Engineer: How does a nanobody grip a surface that mixes acidic loops, exposed strand backbone and scattered nonpolar side chains? That is the problem posed by this site on a transcription regulator PadR N-terminal domain-containing protein from Actinomycetes.

The target sequence is: MRLTIPIAKVLAVFLSDVDAARYGVDLMEQSGLGSGTIYPILQRLQTAGWVSSQWEEGDPVSLGRPVRRYYLLTPDGAEQARQRLAELHQSTATSPSIAKVVRPA

The starting nanobody is: QLQLVESGGGLVQAGGSLRLSCTASGSINFDGWFRQGPGKEREFVASILLDSGSIYYVDSVKGRFTISRDNAKNTLYLQMNSLKSEDTAVYYCAAVGRRPEELRRHWGKGTRVTVSS

Predicted starting complex, target first:
């Protein structure tokens, strides 16, 4: 999968806590990307096997909101994200936001 | 509280077999099995994707290990055949909680597998 700056931003959010499962709305807030960008990226990450997802347990009455889908970085996804972001950081001197999030493992 | 308890580890001779079990106390989706050998980093062994159910194995165990689950018993299994000394490790299961307060990967305490030659 080709790593774009928007994809790198989403992966950086996942890498900030690899064990955290996240809602799409949290990913939008933390990455600064809108729904029209986030959900296609999540689909590509799922197809690559880097992210998996599931519906949370509950119902709208007990939750006080609609049931949401959450996303989690897979073991392969965590390894691939670290490698690809490190490579991107080495080649992206012109992108300060990428430089902030990329850290070698 | 969500808990994961592994069992089935032990001492086995090379070429032998073991079956690991991981039972969860709560509503979860199993993520897979990991292991940590002496002086090594924790590595994944076998995983199940939450959405597709697709199964991945690390190359060193392909054809020898089989991951499976029993949703009625809330239990994840790892069948380990043709065991080798390099399979010696503490084996951990991982699962993701399904409730908003439990939405993260949780780890068991581990079960030790020792493969003697």
């Amino acid at each position: 999968m080709r790593l774009t700056i928007p994809i790198a931003k989403v992966l950086a959010v996942f890498l900030s806590d690899v064990d955290a499962a996240r809602y799409g709305v949290d990913l939008m807030e933390q990455s600064g990307l809108g729904s029209g960008t986030i959900y296609p990226i999540l689909q590509r990450l799922q197809t690559a096997g880097w992210v998996s997802s599931q519906w949370e347990e509950g119902d709208p009455v007990s939750l006080g909101r609609p049931v949401r889908r959450y996303y989690l970085l897979t073991p392969d996804g965590a390894e691939q994200a670290r490698q690809r972001l490190a490579e991107l950081h080495q080649s992206t001197a012109t992108s300060p936001s990428i430089a902030k999030v990329v850290r070698p493992a | 509280q969500l808990q994961l308890v592994e069992s089935g580890g032990g001492l086995v001779q090379a070429g032998g077999s073991l079956r690991l079990s991981c039972t969860a106390s709560g509503s979860i989706n199993f993520d897979g099995w990991f292991r940590q050998g002496p002086g090594k980093e924790r590595e994944f062994v076998a995983s199940i994707l939450l959405d597709s159910g697709s199964i991945y194995y690390v190359d060193s165990v392909k054809g020898r290990f089989t991951i499976s689950r029993d949703n009625a018993k809330n239990t994840l299994y790892l069948q380990m055949n043709s065991l080798k000394s390099e399979d010696t490790a503490v084996y951990y299961c991982a699962a993701v909680g399904r409730r908003p307060e439990e939405l993260r990967r949780h780890w068991g305490k581990g079960t030790r597998v020792t493969v003697s030659s």

Analyst: Polar groups need partners when they lose contact with water, and nonpolar ones need a close fit. Every structure here, and every verdict on binding, is computed rather than measured.

Engineer: Each step alters the current lead, initially the starting nanobody. Is arginine 104 to serine deleterious to binding?

Analyst: Yes, it is predicted to be deleterious. Binder Arg104, in the third binding loop, CDR3, forms a salt bridge with target Asp17 and rests against Asp19. Serine only grazes target Asp19 and Ala21, and the binder's backbone bonds to target Ser53 and Gln54 also disappear. This acidic loop probably favors a long, positive side chain, so arginine stays.

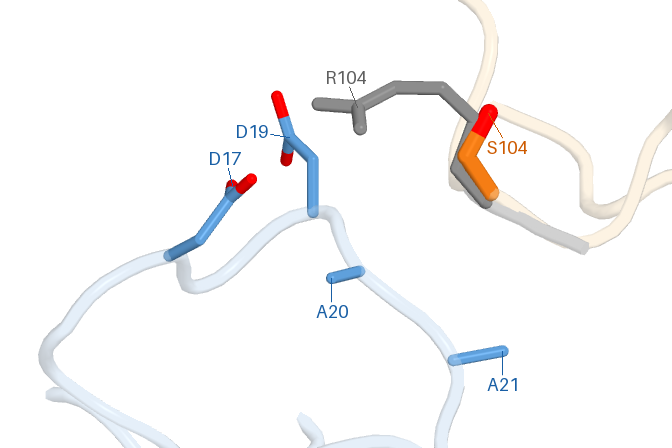
Arginine 104 to serine, with the old side chain gray, the new one orange, and target residues including Asp17 and Asp19 blue. Only one of the repeated predictions is pictured each time, with dashes for its possible hydrogen bonds; the discussion ignores those that don't recur across predictions.

Engineer: Does the aspartate 51 to glutamate variant bind more tightly than the current lead?

Analyst: No, about as tightly in the prediction. Binder Asp51, in CDR2, hydrogen-bonds to target Gln46, lies against Ser52 and pairs backbones with Ser53. The longer glutamate trades these for a salt bridge with target Arg69, while binder Leu50 loses its backbone bond to target Gln54. The exchange seems to balance out, and aspartate is kept.

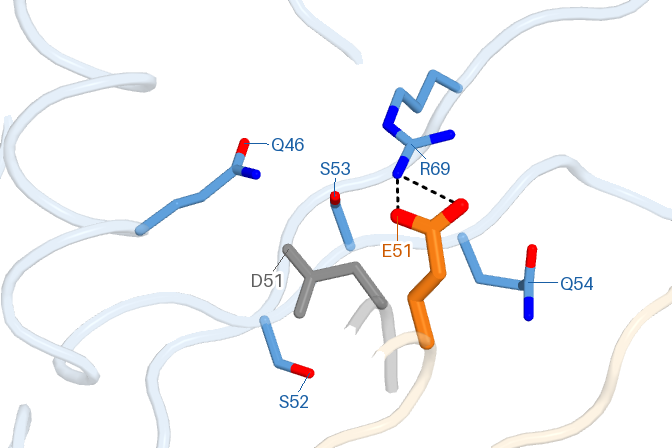
Aspartate 51 to glutamate, near target Gln46, Ser53 and Arg69.

Engineer: Would arginine 98 to leucine help or hurt the interaction?

Analyst: It is expected to hurt, so the lead stands. Either residue at this CDR3 position lies against target Glu57 and pairs with its backbone, so the contacts do not explain the loss. Removing a positive charge near an acidic loop may matter.

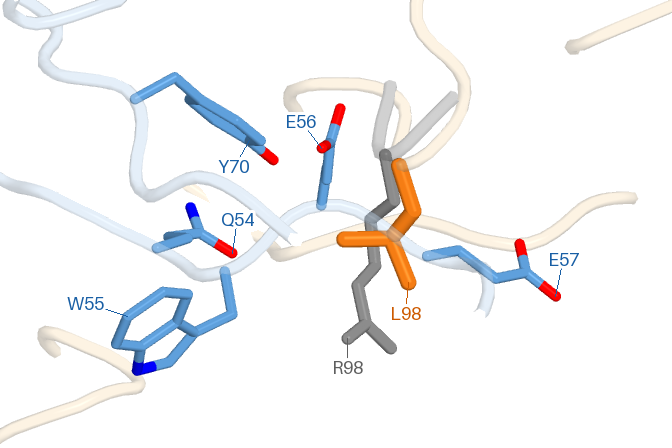
Arginine 98 to leucine, beside target Glu56 and Glu57.

Engineer: Would ordering arginine 105 to glutamate give me a better binder than I have now?

Analyst: No, a far worse one, by prediction. Binder Arg105 in CDR3 engages target Asp19 through a salt bridge, packing and a backbone pairing. It also hydrogen-bonds to the backbones of target Val18 and Leu73 and leans on Leu72. The glutamate variant cannot be placed reliably on the target. Losing arginine's hydrogen-bond donors is a likely cause, perhaps compounded by repulsion from Asp19.

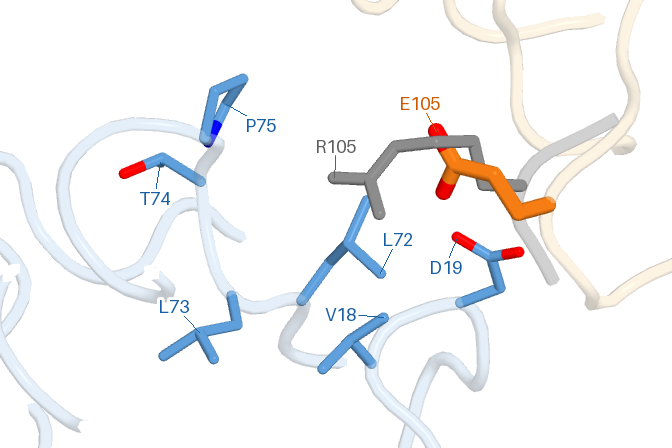
Arginine 105 to glutamate, laid onto the earlier design's pose near target Val18, Asp19 and Leu73.

Engineer: Would the arginine 105 to tryptophan variant bind more weakly than the current lead, or more strongly?

Analyst: Far more weakly, the prediction says. Again no trustworthy bound arrangement emerges. Tryptophan offers bulk and one side-chain donor, but presumably cannot replace a charged group that serves both target Asp19 and the nearby backbone. Arginine remains.

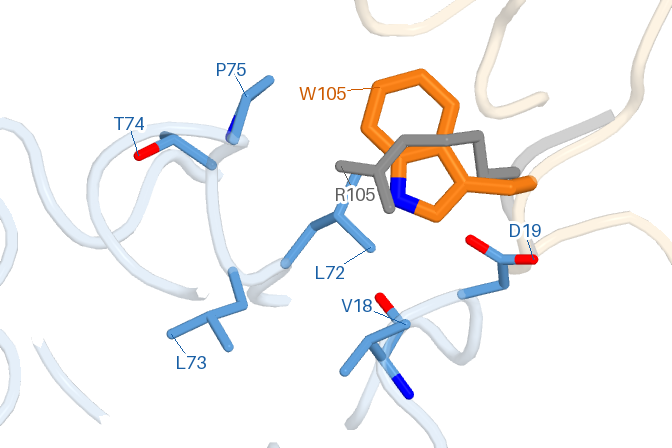
Arginine 105 to tryptophan, overlaid on the earlier design's pose near target Asp19 and Leu72.

Engineer: What's the effect of leucine 50 to lysine on binding?

Analyst: Negative, as modelled. Binder Leu50 in CDR2 nestles against target Ser52 and Leu72 and has a backbone bond to Gln54. Lysine merely brushes Gln54, and neighboring binder Asp51 loses its contacts. New contacts from binder Asn29 to target Gln54 and binder Gly97 to target Tyr70 do not compensate. A charge seems ill suited to this partly nonpolar patch, and leucine stays.

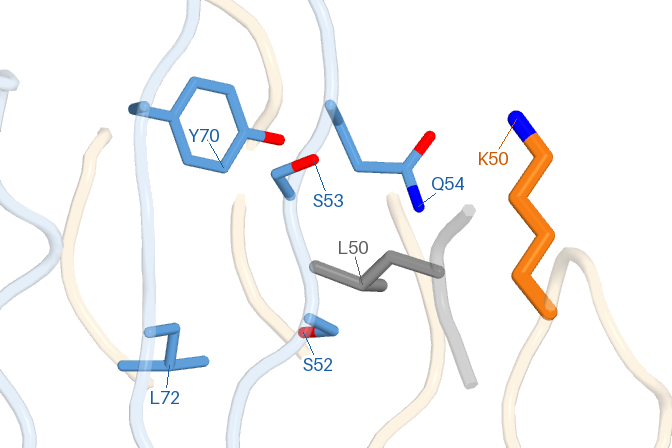
Leucine 50 to lysine, near target Ser52, Gln54 and Leu72.

Engineer: Is leucine 103 to alanine deleterious to binding?

Analyst: No, it is predicted to be advantageous, and the variant becomes the current lead. Binder Leu103 in CDR3 pairs backbones with target Ala21 and sits against Tyr23 and Tyr70. Alanine keeps only the Tyr70 contact. Elsewhere, binder Asn29 switches its hydrogen bond from target Tyr70 to Gln54, binder Val96 meets that glutamine, and binder Asp51 adds a bond to the backbone of target Ser53. Binder Leu50 loses its Gln54 bond and its packing against target Leu72. The smaller side chain may let the loops settle better along the target's strand.

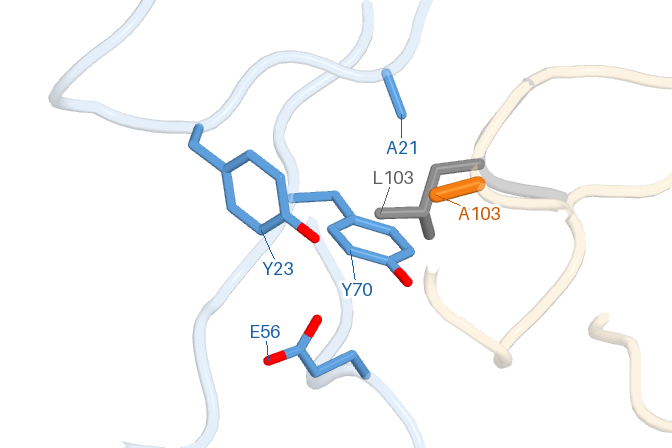
Leucine 103 to alanine, near target Ala21, Tyr23 and Tyr70.

Engineer: With Ala103 carried forward, does the aspartate 51 to leucine variant bind more tightly?

Analyst: No, less tightly in the model. Leucine retains the backbone pairing with target Ser53 and rests against it, but loses the Ser52 packing and aspartate's hydrogen bonds to Gln46 and the Ser53 backbone. Binder Leu50 gains contacts with both serines, apparently too little to replace those polar bonds.

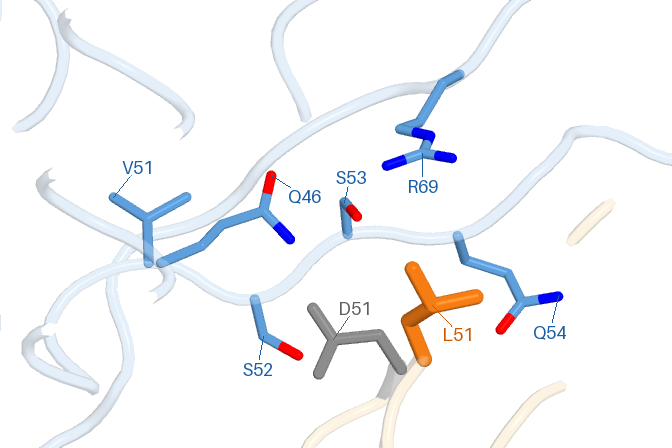
Aspartate 51 to leucine, beside target Gln46, Ser52 and Ser53.

Engineer: Would valine 96 to asparagine help or hurt?

Analyst: It is predicted to hurt badly. Binder Val96, early in CDR3, touches target Gln54 and Leu72. Asparagine keeps only Leu72, and binder Arg105 loses its own contact with that leucine. An amide may be costly here because it sheds water without finding a hydrogen-bond partner on the target. The lead is unchanged.

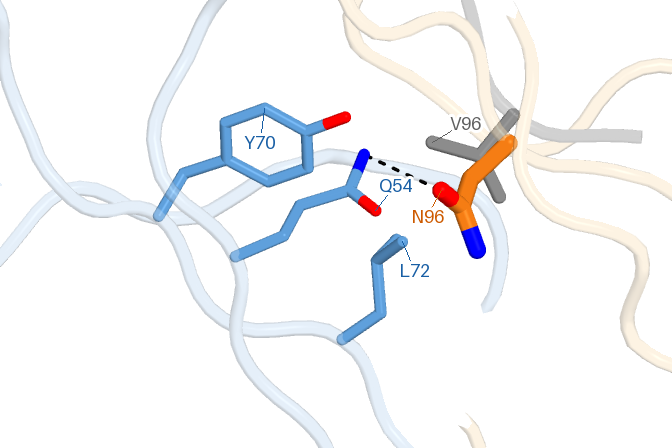
Valine 96 to asparagine, near target Gln54, Tyr70 and Leu72.

Engineer: Would ordering arginine 105 to glutamine get me a better binder?

Analyst: No, the prediction is a far worse binder. No dependable pose is found, so there are no new contacts to read. Glutamine can donate hydrogen bonds but is shorter and neutral. Together with glutamate and tryptophan, it suggests that the site around target Asp19 needs arginine's combination of charge, reach and donors.

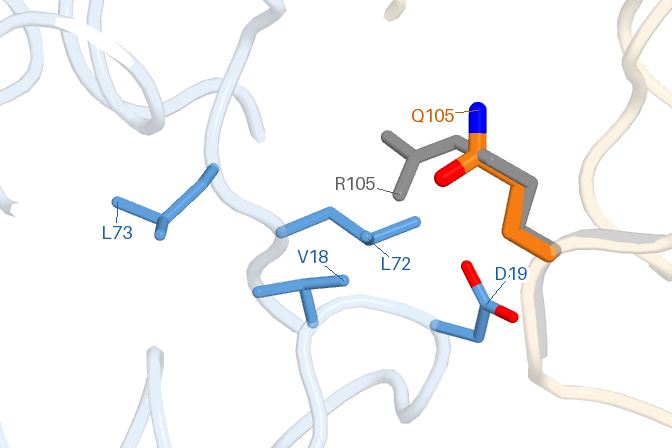
Arginine 105 to glutamine, near target Val18, Asp19 and Leu73.

Engineer: Would the arginine 99 to tyrosine variant be weaker or stronger than the current lead?

Analyst: Probably neither, as computed binding is roughly equal. Binder Arg99 in CDR3 only skims target Glu57 and Tyr70. Tyrosine settles against Glu57 without evident benefit, which suggests a peripheral position. The replacement is not kept.

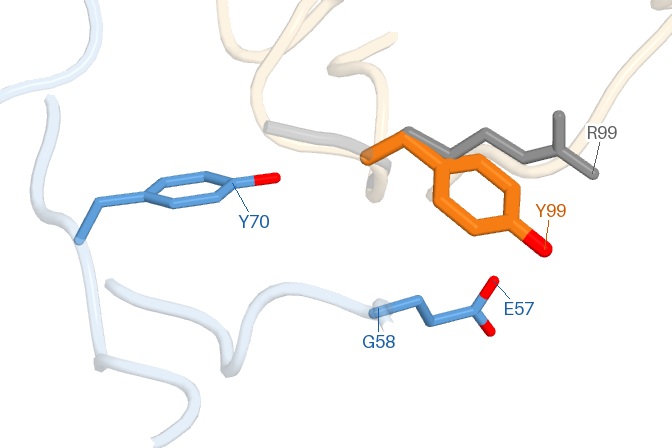
Arginine 99 to tyrosine, near target Glu57 and Tyr70.

Engineer: What does glycine 97 to glutamine do to binding?

Analyst: Negative, and strongly so in the prediction. Binder Gly97 makes a backbone hydrogen bond to target Gln54. Glutamine loses it and hardly reaches target Tyr70, while binder Val96 also parts from Gln54. Binder Pro100 now meets target Glu57, and binder Glu101 meets target Tyr23. Adding a side chain seems to push CDR3 into a poorer arrangement, so glycine stays.

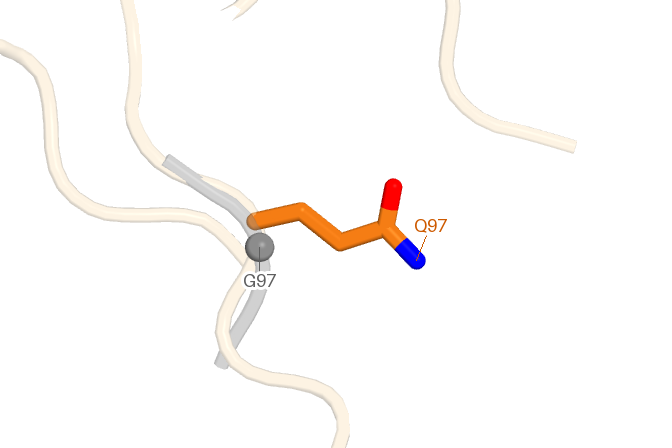
Glycine 97 to glutamine, with no target residue close enough to be drawn.

Engineer: Is aspartate 31 to valine deleterious?

Analyst: No, its predicted effect is neutral. Binder Asp31, in the CDR1 region, has no steady target contact, and valine just brushes target Leu72. Binder Leu50 and Asp51 reshuffle their contacts with target Ser52 and Ser53, and binder Val96 loses touch with target Gln54. With no net gain, the lead keeps aspartate.

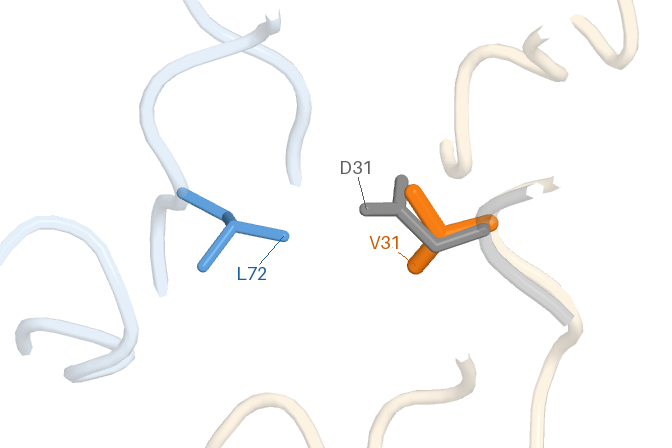
Aspartate 31 to valine, near target Leu72.

Engineer: Does the aspartate 51 to isoleucine variant bind more tightly than the current lead?

Analyst: No, it is expected to bind less tightly. Aspartate's bonds to target Gln46 and Ser53 and its packing against Ser52 give way to a glancing contact with Ser53. Binder Ser47 also separates from target Pro75, and binder Val96 from target Gln54. As with leucine, a nonpolar side chain appears mismatched to these polar partners.

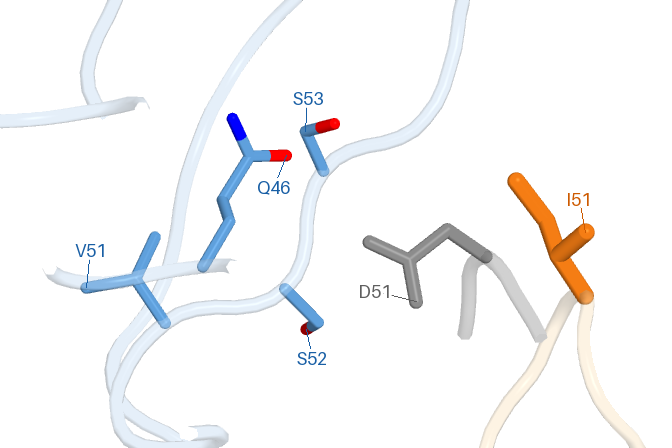
Aspartate 51 to isoleucine, beside target Gln46, Ser52 and Ser53.

Engineer: Would valine 96 to alanine help or hurt the interaction?

Analyst: It is predicted to help, and this variant becomes the current lead. Valine's packing against target Gln54 and Leu72 is exchanged for a backbone hydrogen bond to Gln54. Binder Asp51 gains packing against target Gln46 while losing its extra bond to the Ser53 backbone. A small nonpolar side chain may let the main chain approach, without the burial cost suspected for asparagine.

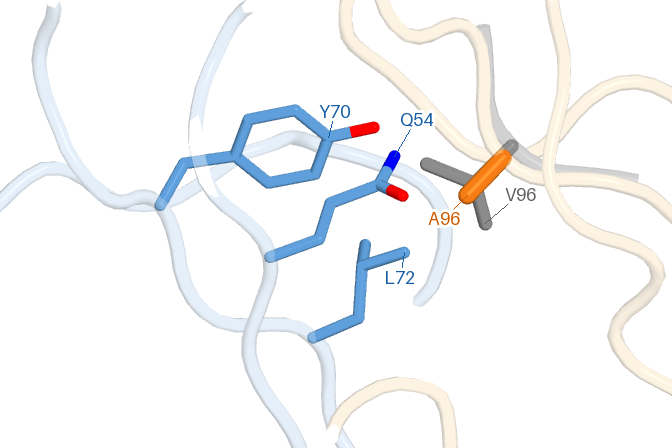
Valine 96 to alanine, near target Gln54, Tyr70 and Leu72.

Engineer: With both alanines in place, would ordering aspartate 51 to histidine give me a better binder?

Analyst: No, a far worse one, as modelled. Histidine rests against target Gln46 but loses the hydrogen bond to it, the Ser52 contact and the backbone pairing with Ser53. Only glutamate has matched aspartate here, which suggests that an acidic side chain matters more than polarity alone.

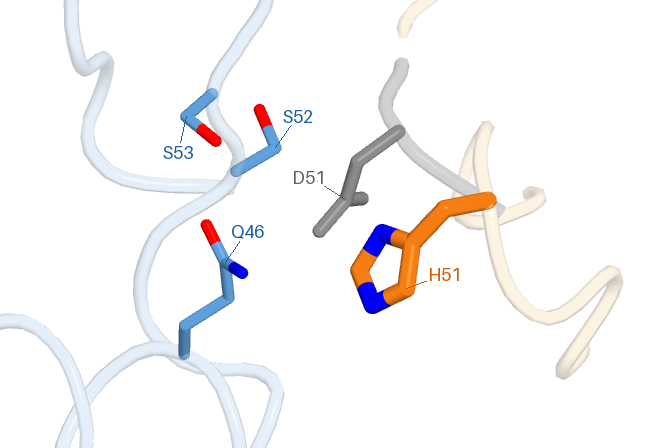
Aspartate 51 to histidine, beside target Gln46, Ser52 and Ser53.

Engineer: Would the arginine 98 to proline variant bind more weakly or more strongly?

Analyst: Much more weakly, according to the prediction. The modelled contacts of this position with target Glu57 persist, so they explain little. Binder Ser27 loses its hydrogen bond to Glu57, however, and binder Asp51 its packing against target Gln46. Like leucine, proline removes a positive charge, and its rigid ring may also strain the loop. Arginine is retained.

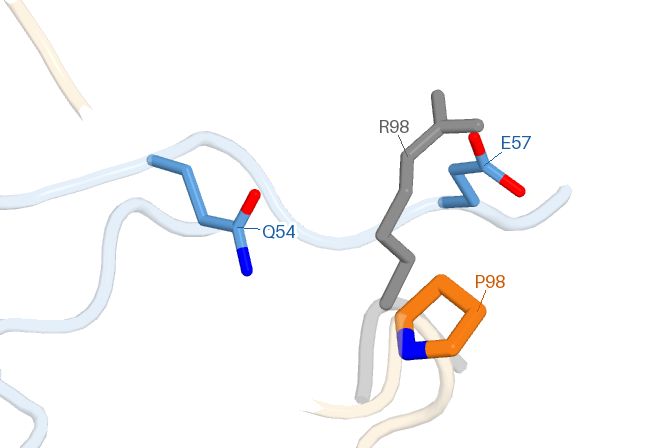
Arginine 98 to proline, near target Gln54 and Glu57.

Engineer: Which design comes out best overall?

Analyst: The one carrying leucine 103 to alanine and valine 96 to alanine. It is predicted to bind far better than the start, and its interface is modelled with confidence.

Its sequence is: QLQLVESGGGLVQAGGSLRLSCTASGSINFDGWFRQGPGKEREFVASILLDSGSIYYVDSVKGRFTISRDNAKNTLYLQMNSLKSEDTAVYYCAAAGRRPEEARRHWGKGTRVTVSS

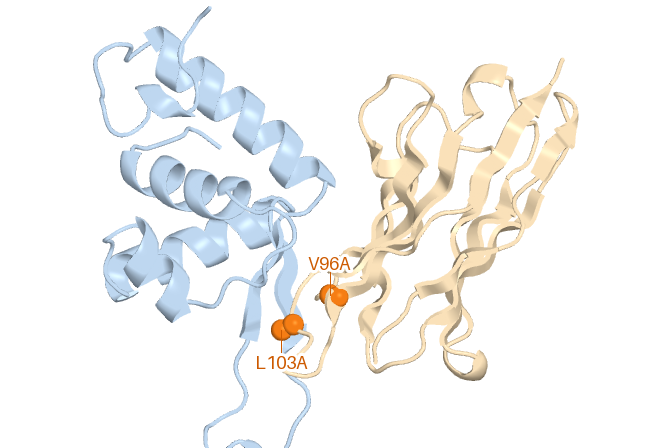
The whole final complex, with the target pale blue, the binder pale orange and the changed side chains, Ala96 and Ala103, as orange spheres.

Engineer: What does this target want from a binder?

Analyst: The predictions favor arginines facing its acidic loops: binder Arg105 above all, at target Asp19 and the surrounding backbone, then binder Arg104 at target Asp17 and binder Arg98 beside target Glu57. Along the target strand from Ser52 to Gln54, they favor leucine at binder position 50 and an acid at 51. Binder Phe34 and Phe44 cover target Pro75, though no replacement tests them.

Within CDR3, they favor alanine at 96 and 103 and glycine at 97, probably because small residues let the backbone come close enough to hydrogen-bond. They argue against removing those three arginines, placing lysine at 50, using nonpolar residues or histidine at 51, and putting amide side chains at 96 or 97.